Nanobody variants against a MarR-type protein from Streptosporangiales

The target is an HTH marR-type domain-containing protein from Streptosporangiales.

Target sequence: MTRGAQTRPGQGRARAYHRDVTTPSSAEPAVWRTLLRAQVLISRRLQALLLAEHDLALGSYEVLRHLGESPNGKLRMNDLADRVLLSRSGLTRLVDRMQREGLVARASCASDARGLFAVLTPAGRARLDAATPTYQQAVREYLLSRLDQDDLEQFGVILDKLADEPACVP

Starting nanobody, numbered sequentially along the chain: EVQLVESGGGLVQPGGSLTLSCAASGFTFSSYTMAWYRQAPGKKRELVAFIDPKDLTAYMDSVKGRFTISRDNAKNSVYLQMNSLRAEDTAVYYCAAYHFPSNKVSWGQGTLVTVSS

Computed backbone of the complex, before any changes:
């Protein structure tokens, strides 16, 4: 698989083209590094706030939120993993911890081999409802208040281009 | 009004079995998730098992394989079959009815299960 063989050689300059492709930059593009850093910094701030005010890790909040957004408070484990952007094993460990805390339960149907679900418990929904105003206010303070309306619209357009792929819709 | 009446508790030796029953009235039973919780002395009430309207079931890890929850919509009843009982299963067991749309939980008065030699 040859990447970067854009040989529009001006006559005989194919090696120069390949040399440009094979010569690495001395630094990553600033935009890409800043995106990664911004995501980490915002997530750390959300994590710290949720722990301080609700004794709830950000990853646990995200599991609760996705379950709460589902029509019956439940999702198949594979679907939940896709939504929270975790491997299945990573999600299994997180759900195990949350089940021990009484926030989520794993459920099955004996007649359905595909039937491993995560289900929001009444206690989990109470924790979600209590934490959601804190989460929404923090997102507004840490992300949205730093961008004016034009910035937000352009940022949304850019992010849609980056995340454009088929989704499993309910 | 919602009424949940547990029965079937008692004293049993380790390794023994009990069946708990919960008779429900005052609501549309078939549309609710039914559950069993338990509370040991000095501990928080914890979910033991639930069964939703479509017979989706969940169990806490320590009772999987030993306990079975079931429901009978014709009799407005939920059951907990408890096998291979252990001392740590000693608790007051509560029937609960959960209505997901309103996030309301209704509780029975509880039935005591004591596992002792």
């Amino acid at each position: 698989m040859t990447r970067g063989a854009q040989t529009r050689p001006g006559q005989g300059r194919a090696r120069a083209y390949h040399r440009d492709v094979t010569t690495p930059s001395s630094a990553e593009p600033a935009v890409w590094r800043t995106l990664l850093r911004a995501q980490v910094l915002i997530s750390r701030r959300l994590q710290a706030l949720l722990l301080a005010e609700h004794d709830l890790a950000l990853g646990s909040y995200e599991v609760l939120r996705h379950l709460g957004e589902s029509p019956n408070g439940k999702l198949r484990m594979n679907d939940l993993a896709d939504r929270v952007l975790l491997s299945r094993s990573g999600l299994t460990r997180l759900v195990d911890r949350m089940q021990r805390e009484g926030l989520v339960a794993r459920a099955s149907c004996a007649s359905d081999a595909r039937g491993l679900f995560a289900v929001l418990t009444p206690a989990g929904r109470a924790r979600l409802d209590a934490a959601t105003p804190t989460y929404q206010q923090a997102v507004r303070e840490y992300l949205l208040s730093r961008l004016d309306q034009d910035d937000l619209e352009q940022f949304g357009v850019i992010l849609d281009k980056l995340a454009d792929e088929p989704a499993c819709v309910p | 009004e919602v009424q949940l009446v547990e029965s079937g508790g008692g004293l049993v030796q380790p390794g023994g079995s009990l069946t708990l029953s919960c008779a429900a009235s005052g609501f549309t039973f078939s549309s609710y998730t039914m559950a069993w919780y338990r509370q040991a002395p000095g501990k928080k009430r914890e979910l033991v098992a639930f069964i939703d309207p479509k017979d989706l079931t969940a169990y806490m890890d320590s009772v999987k394989g030993r306990f079975t929850i079931s429901r009978d919509n014709a009799k407005n009843s939920v059951y907990l079959q408890m096998n291979s009982l252990r001392a740590e299963d000693t608790a007051v067991y509560y029937c609960a009815a959960y209505h997901f749309p309103s996030n309301k939980v209704s509780w029975g008065q509880g039935t005591l299960v004591t596992v002792s030699s």

Every structure and every effect on binding described here is a presumably reasonable guess from a structure prediction model, and none has been measured.

Trial 1 changes binder phenylalanine 100 to glutamine in CDR3, and predicted binding is sharply reduced. Phe100 rests against the target loop at Asn72 and Gly73, and its backbone hydrogen bonds to target Arg125. With glutamine, the model cannot place the binder with confidence. The flexible polar side chain may fit this loop poorly, though there is no reliable structure to show how. Phe100 stays.

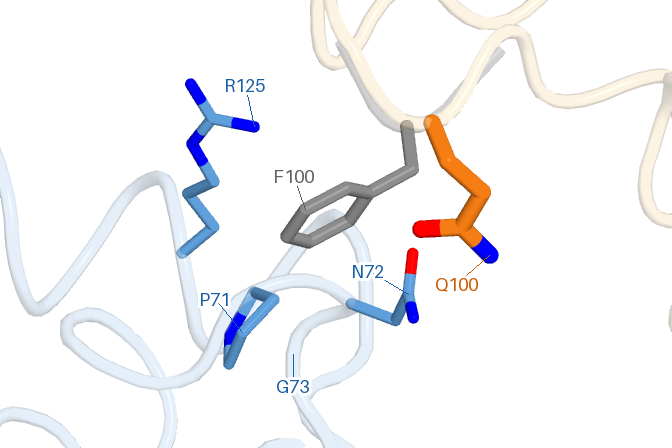
Phenylalanine 100 to glutamine, overlaid on the earlier pose, with the old side chain in gray, the new one in orange and target Pro71, Asn72, Gly73 and Arg125 in blue. Each close-up shows one of several predicted models, with close polar atoms joined by dashes; the text goes by what most predictions agree on, which may be fewer bonds.

Trial 2, leucine 56 to serine in the binder's CDR2, underperforms in silico. Leu56 lies across target Ala107, Ser108, Cys109 and Phe117, a patch formed mostly by strands. The serine variant has no dependable docking, plausibly because a short polar side chain leaves this largely nonpolar surface uncovered. The starting design remains the running best.

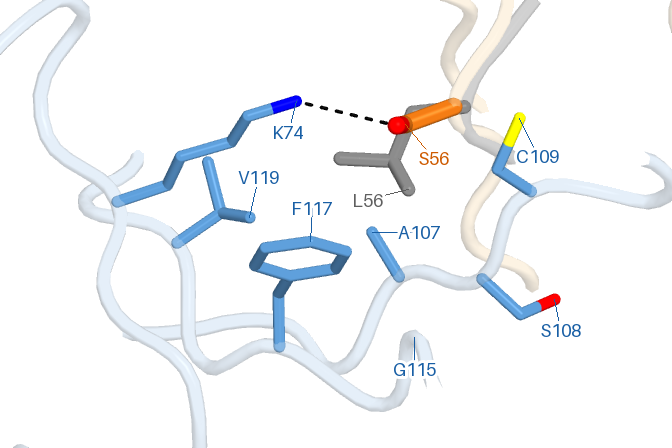
Leucine 56 to serine, beside target Ala107, Ser108, Cys109 and Phe117.

In trial 3, changing binder alanine 58 to glycine in CDR2 is predicted to improve binding. The alanine methyl sits against target Ala107, whereas glycine only grazes Arg106 and Ala107. Binder Asp61 also loses its hydrogen bond to target Gln99. These losses do not explain the gain, although removing the methyl might let CDR2 settle more comfortably along the target strand. Gly58 is carried forward.

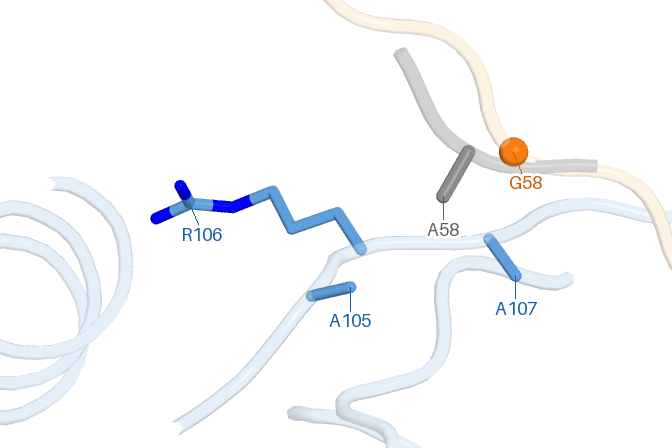
Alanine 58 to glycine, with target Ala105, Arg106 and Ala107.

Trial 4 takes binder tyrosine 98 to serine in CDR3, which is predicted to impair binding relative to the new running best. The tyrosine ring lies against Pro122 in a target helix, and serine scarcely reaches it. Binder Asn103 picks up a contact with target Ala126, but the backbone of binder Phe100 loses its hydrogen bond to target Arg125. Aromatic faces pair well with proline rings, so losing that pairing is a likely cost. Tyr98 is retained.

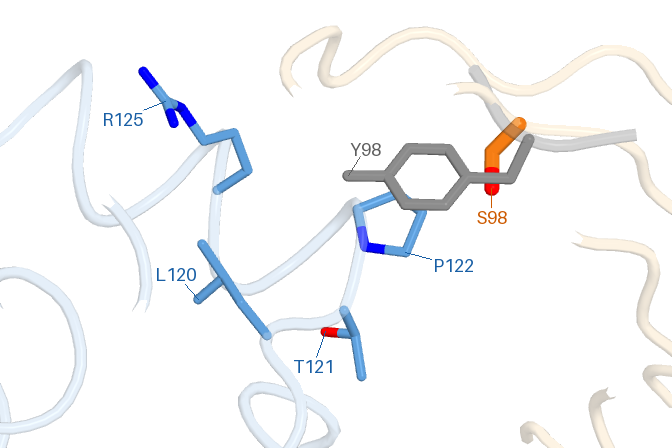
Tyrosine 98 to serine, near target Leu120, Thr121, Pro122 and Arg125.

Trial 5 changes binder aspartate 52 to asparagine in CDR2, and the variant is far less likely to bind, by the model. Asp52 forms a salt bridge with target Lys74, while the asparagine variant finds no convincing position on the target. Because asparagine keeps nearly the same size and shape, the negative charge is probably what matters. The change is dropped.

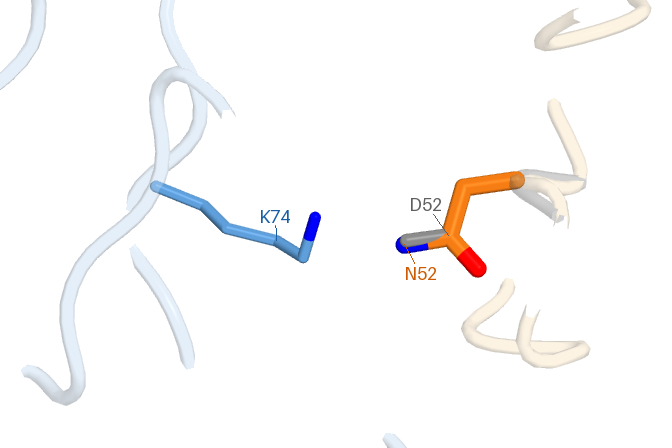
Aspartate 52 to asparagine, overlaid on the earlier pose beside target Lys74.

Trial 6, binder aspartate 55 to alanine, leaves predicted binding essentially unchanged. Either residue at this CDR2 position only brushes target Ser108. Unlike Asp52, this aspartate has no salt bridge to the target to lose, which may be why its charge is dispensable. The running best keeps Asp55.

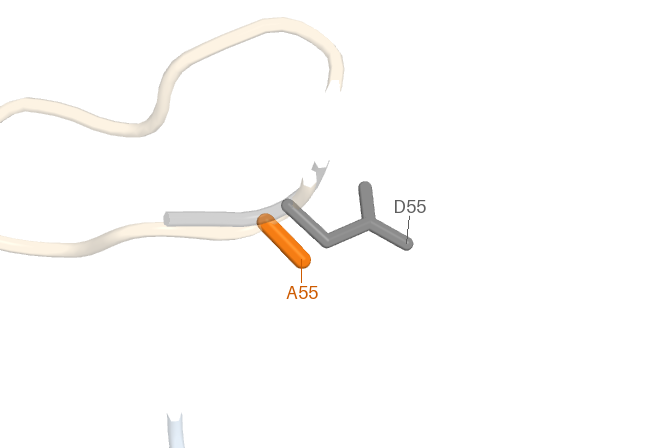
Aspartate 55 to alanine, with no target residue close enough to draw.

In trial 7, binder tyrosine 98 to histidine is predicted to destabilize the complex severely. The tyrosine's contact with target Pro122 gives way to an uncertain placement of the whole binder. Histidine is aromatic, but its ring is smaller and more polar. Together with the serine result, this suggests that the proline needs a broad, fairly nonpolar face against it. The contacts do not show why histidine fares worse than serine. Tyr98 stays.

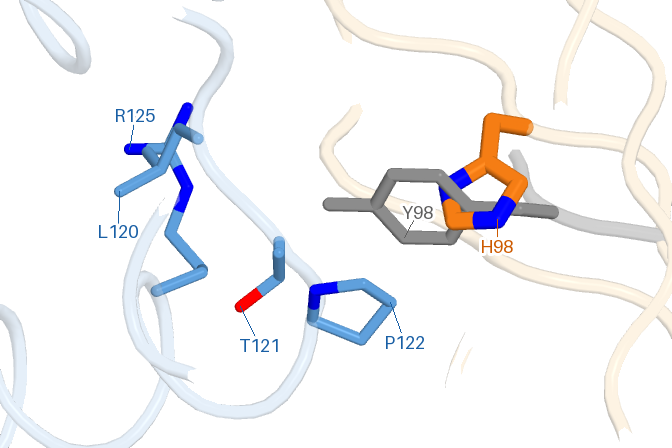
Tyrosine 98 to histidine, with target Leu120, Thr121, Pro122 and Arg125.

Trial 8 changes binder lysine 54 to aspartate in CDR2, and the variant outperforms the running best in silico. Lys54 has no consistent contact with the target, whereas Asp54 joins Asp52 in pairing with target Lys74. Reversing the charge adds a salt bridge and may also relieve repulsion between the lysines. Binder Leu56 loses its contact with target Ala107, apparently an affordable cost. Asp54 is carried forward alongside Gly58.

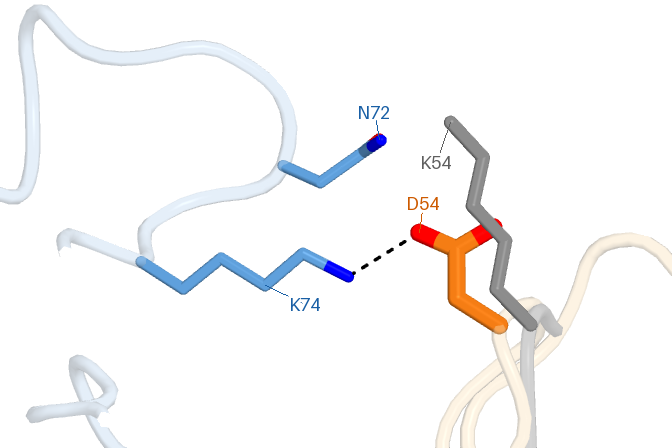
Lysine 54 to aspartate, near target Asn72 and Lys74.

Trial 9 changes binder phenylalanine 50 to tyrosine in CDR2, and predicted binding is greatly reduced. Phe50 covers a nonpolar strand surface made of target Ala105, Ala107 and Val119. Tyrosine keeps the alanine contacts and hydrogen bonds to the backbone of target Arg106, but loses Val119. Binder Thr57 also gains a hydrogen bond to the backbone of target Ser108. Accommodating the hydroxyl may shift the ring out of its hydrophobic seat, at a price the new bonds do not repay. Phe50 is kept.

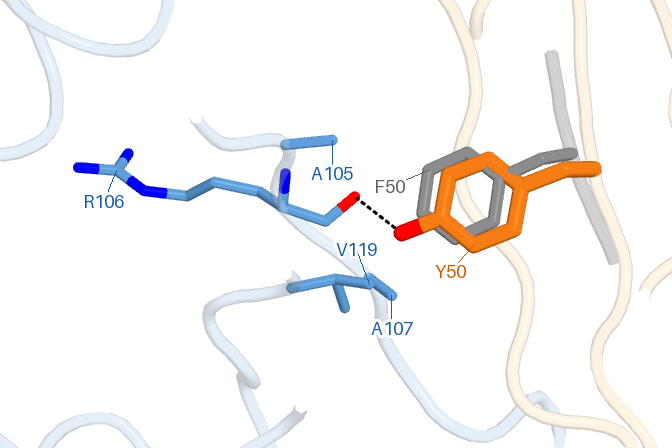
Phenylalanine 50 to tyrosine, beside target Ala105, Arg106, Ala107 and Val119.

Trial 10, binder glycine 58 to glutamine, is predicted to impair binding heavily. Glutamine presses against target Arg106 and Ala107, which glycine hardly meets, so here more contact accompanies a poorer result. Glycine is favored over both alanine and glutamine, suggesting that there is little room beside this strand or that the binder backbone needs glycine's freedom. Gly58 remains.

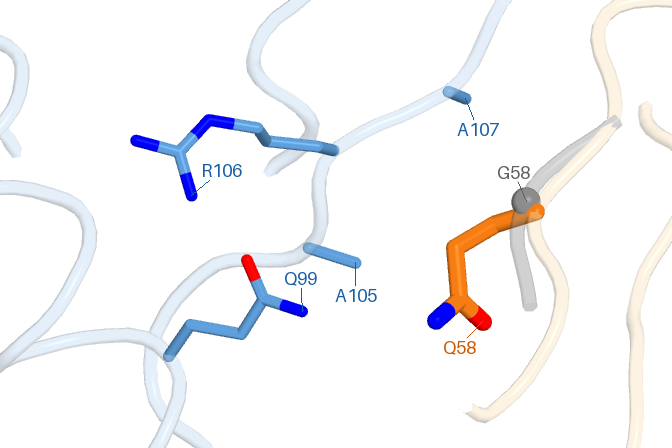
Glycine 58 to glutamine, with target Gln99, Ala105, Arg106 and Ala107.

In trial 11, binder asparagine 103 to glycine in CDR3 makes no appreciable difference to predicted binding. Asn103 leans on target Arg125, and glycine keeps only a glancing contact. The asparagine side chain therefore seems to contribute little, despite being at the interface. The running best retains Asn103.

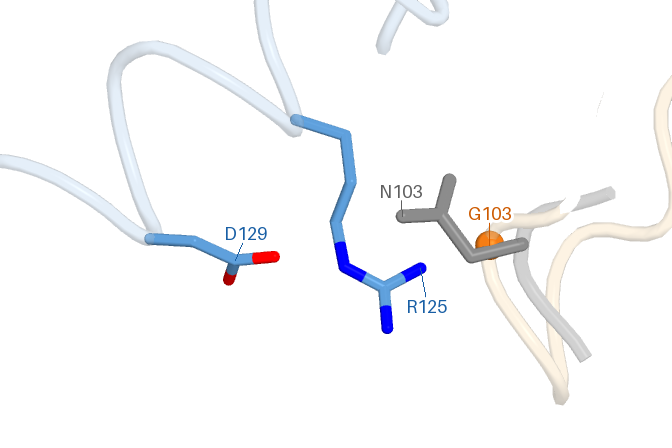
Asparagine 103 to glycine, near target Arg125 and Asp129.

Trial 12 repeats binder leucine 56 to serine, now with Asp54 and Gly58 present, and it underperforms by a wide margin in silico. In the running best, Leu56 nestles among target Lys74, Ser108, Cys109 and Phe117. Serine again leaves the binder's position unresolved. The changes retained nearby evidently do not make up for losing the leucine, which stays.

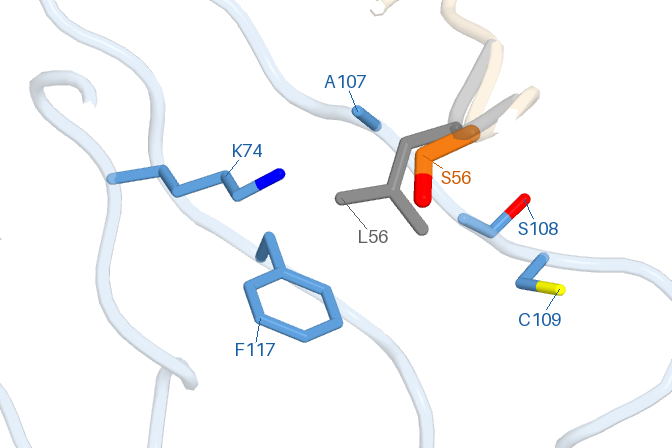
Leucine 56 to serine, overlaid on the earlier pose with target Lys74, Ser108, Cys109 and Phe117.

Trial 13 takes binder leucine 56 to glycine, making the design much less likely to bind, by the model. The side chain that meets target Cys109, Phe117 and their neighbors is removed altogether, and no reliable complex emerges. Glycine suits position 58, yet two residues away the binder appears to need nonpolar bulk. The change is not kept.

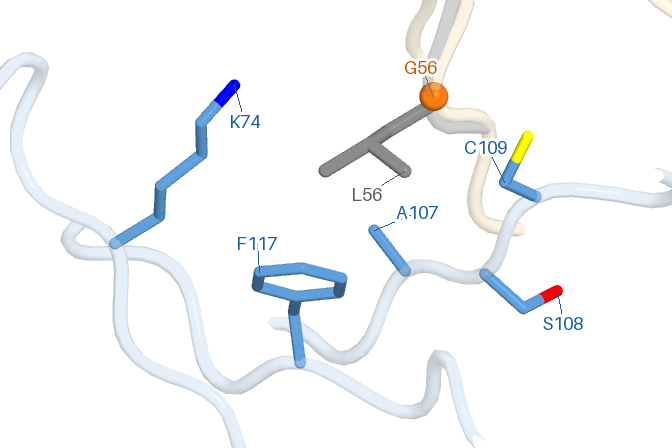
Leucine 56 to glycine, overlaid on the earlier pose near target Lys74, Ala107, Cys109 and Phe117.

In trial 14, binder leucine 56 to lysine is predicted to destabilize the complex strongly. The model no longer settles on an arrangement to replace the leucine's contacts. Lysine offers a long hydrocarbon stem, but it lacks leucine's branching and would bring a positive charge close to target Lys74. Either feature could contribute. Leu56 remains.

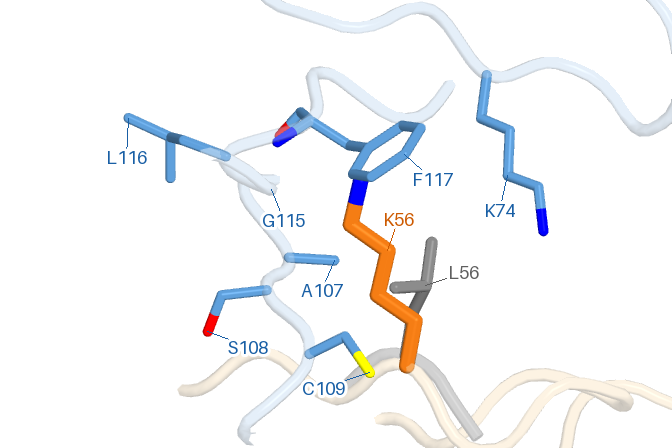
Leucine 56 to lysine, overlaid on the earlier pose beside target Lys74, Cys109, Leu116 and Phe117.

Trial 15 changes binder tyrosine 59 to phenylalanine in CDR2, and predicted binding is about the same. Tyr59 makes no lasting contact with the target, and phenylalanine merely skims target Gln99 and Arg106. The position looks peripheral, with little depending on its hydroxyl. Tyr59 is left in place.

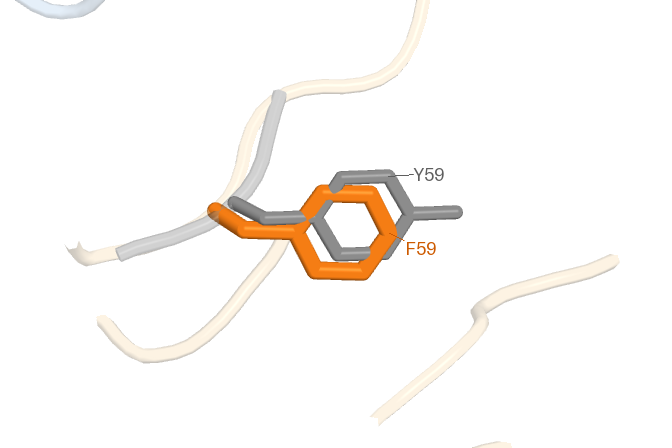
Tyrosine 59 to phenylalanine, with no target residue near enough to be shown.

With binder leucine 56 to aspartate in trial 16, predicted binding is steeply reduced. A negative charge might seem a good match for target Lys74, but leucine also covers target Ser108, Cys109 and Phe117, and the aspartate variant cannot be docked with confidence. Serine, glycine, lysine and aspartate all fall short here, which points to hydrophobic shape as the requirement. Leu56 is retained.

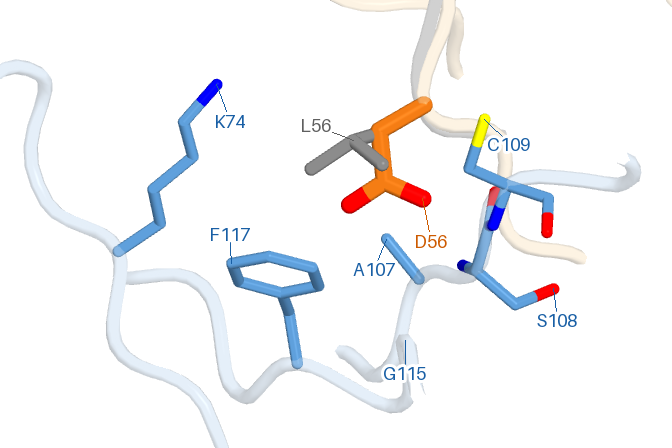
Leucine 56 to aspartate, overlaid on the earlier pose with target Lys74, Ser108, Cys109 and Phe117.

Trial 17, binder phenylalanine 100 to serine, performs on a par with the running best in silico. Phe100 lies against target Asn72, Gly73 and Arg125, with a backbone hydrogen bond to the arginine. Serine instead hydrogen bonds to the backbone of Asn72 and Gly73, while binder Asn103 gains a contact with target Ala126. These new interactions may compensate for the ring. The longer glutamine of trial 1 perhaps cannot adopt the same geometry, though it appears in a different background. Phe100 stays.

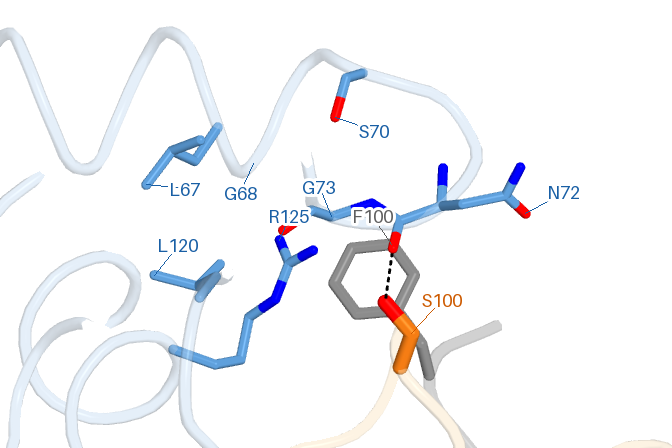
Phenylalanine 100 to serine, among target Gly68, Ser70, Asn72, Gly73 and Arg125.

Trial 18 changes binder valine 105 to leucine in CDR3, and predicted binding is improved. Both side chains rest on target Pro122, which also contacts binder Tyr98. No new partner appears to explain the gain, but the longer leucine may cover the proline ring more snugly. Leu105 is carried forward.

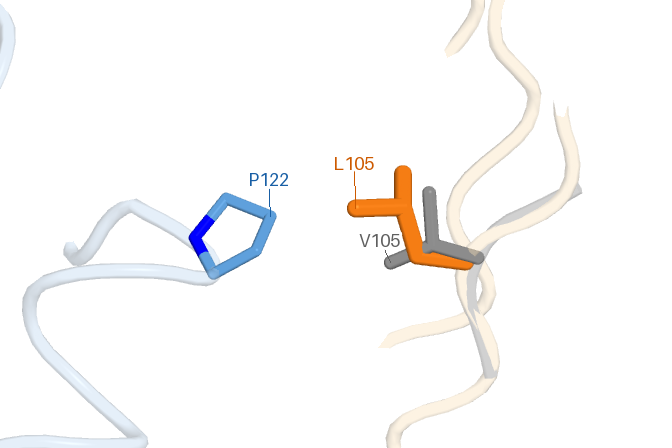
Valine 105 to leucine, beside target Pro122.

The best design of the series combines lysine 54 to aspartate, alanine 58 to glycine and valine 105 to leucine. It far outperforms the starting design in silico, and its interface is predicted with confidence.

Final sequence: EVQLVESGGGLVQPGGSLTLSCAASGFTFSSYTMAWYRQAPGKKRELVAFIDPDDLTGYMDSVKGRFTISRDNAKNSVYLQMNSLRAEDTAVYYCAAYHFPSNKLSWGQGTLVTVSS

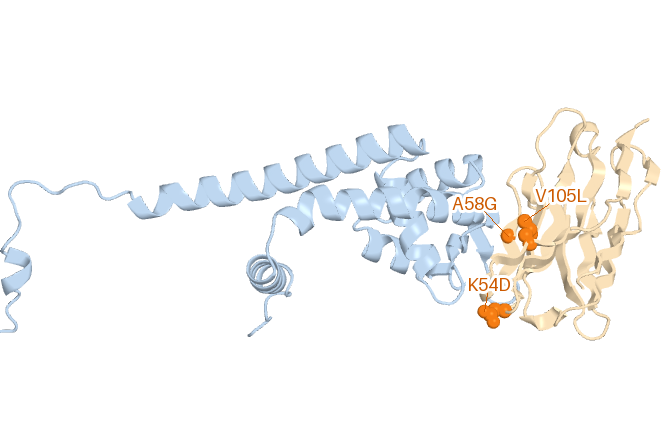
The whole final complex, with the target in pale blue, the binder in pale orange and the side chains that differ from the start as orange spheres.

Against this target, the predictions favor a CDR2 that combines nonpolar packing with well-placed negative charge. Binder Phe50 covers target Ala105, Ala107 and Val119, and binder Leu56 fits against target Lys74, Ser108, Cys109 and Phe117. Next to it, binder Thr57 pairs backbone to backbone with target Ser108. Aspartates at binder positions 52 and 54 both engage target Lys74, and glycine is the best of the residues tried at 58.

In CDR3, the predictions favor a broad aromatic ring at 98 and leucine over valine at 105, both against target Pro122. In the final model, Tyr98 also hydrogen bonds to target Arg125. Position 100 can meet the target's Asn72 and Gly73 loop through either phenylalanine packing or serine hydrogen bonds. Binder positions 55, 59 and 103 each tolerate the one substitution tried.

By the model, the changes to avoid are a hydroxyl on the ring at 50, a neutral amide at 52, small or charged residues at 56, a bulky side chain at 58, serine or histidine at 98, and glutamine at 100. Extra contacts alone are a poor guide: tyrosine at 50 adds hydrogen bonds and glutamine at 58 adds packing, yet both sharply reduce predicted binding.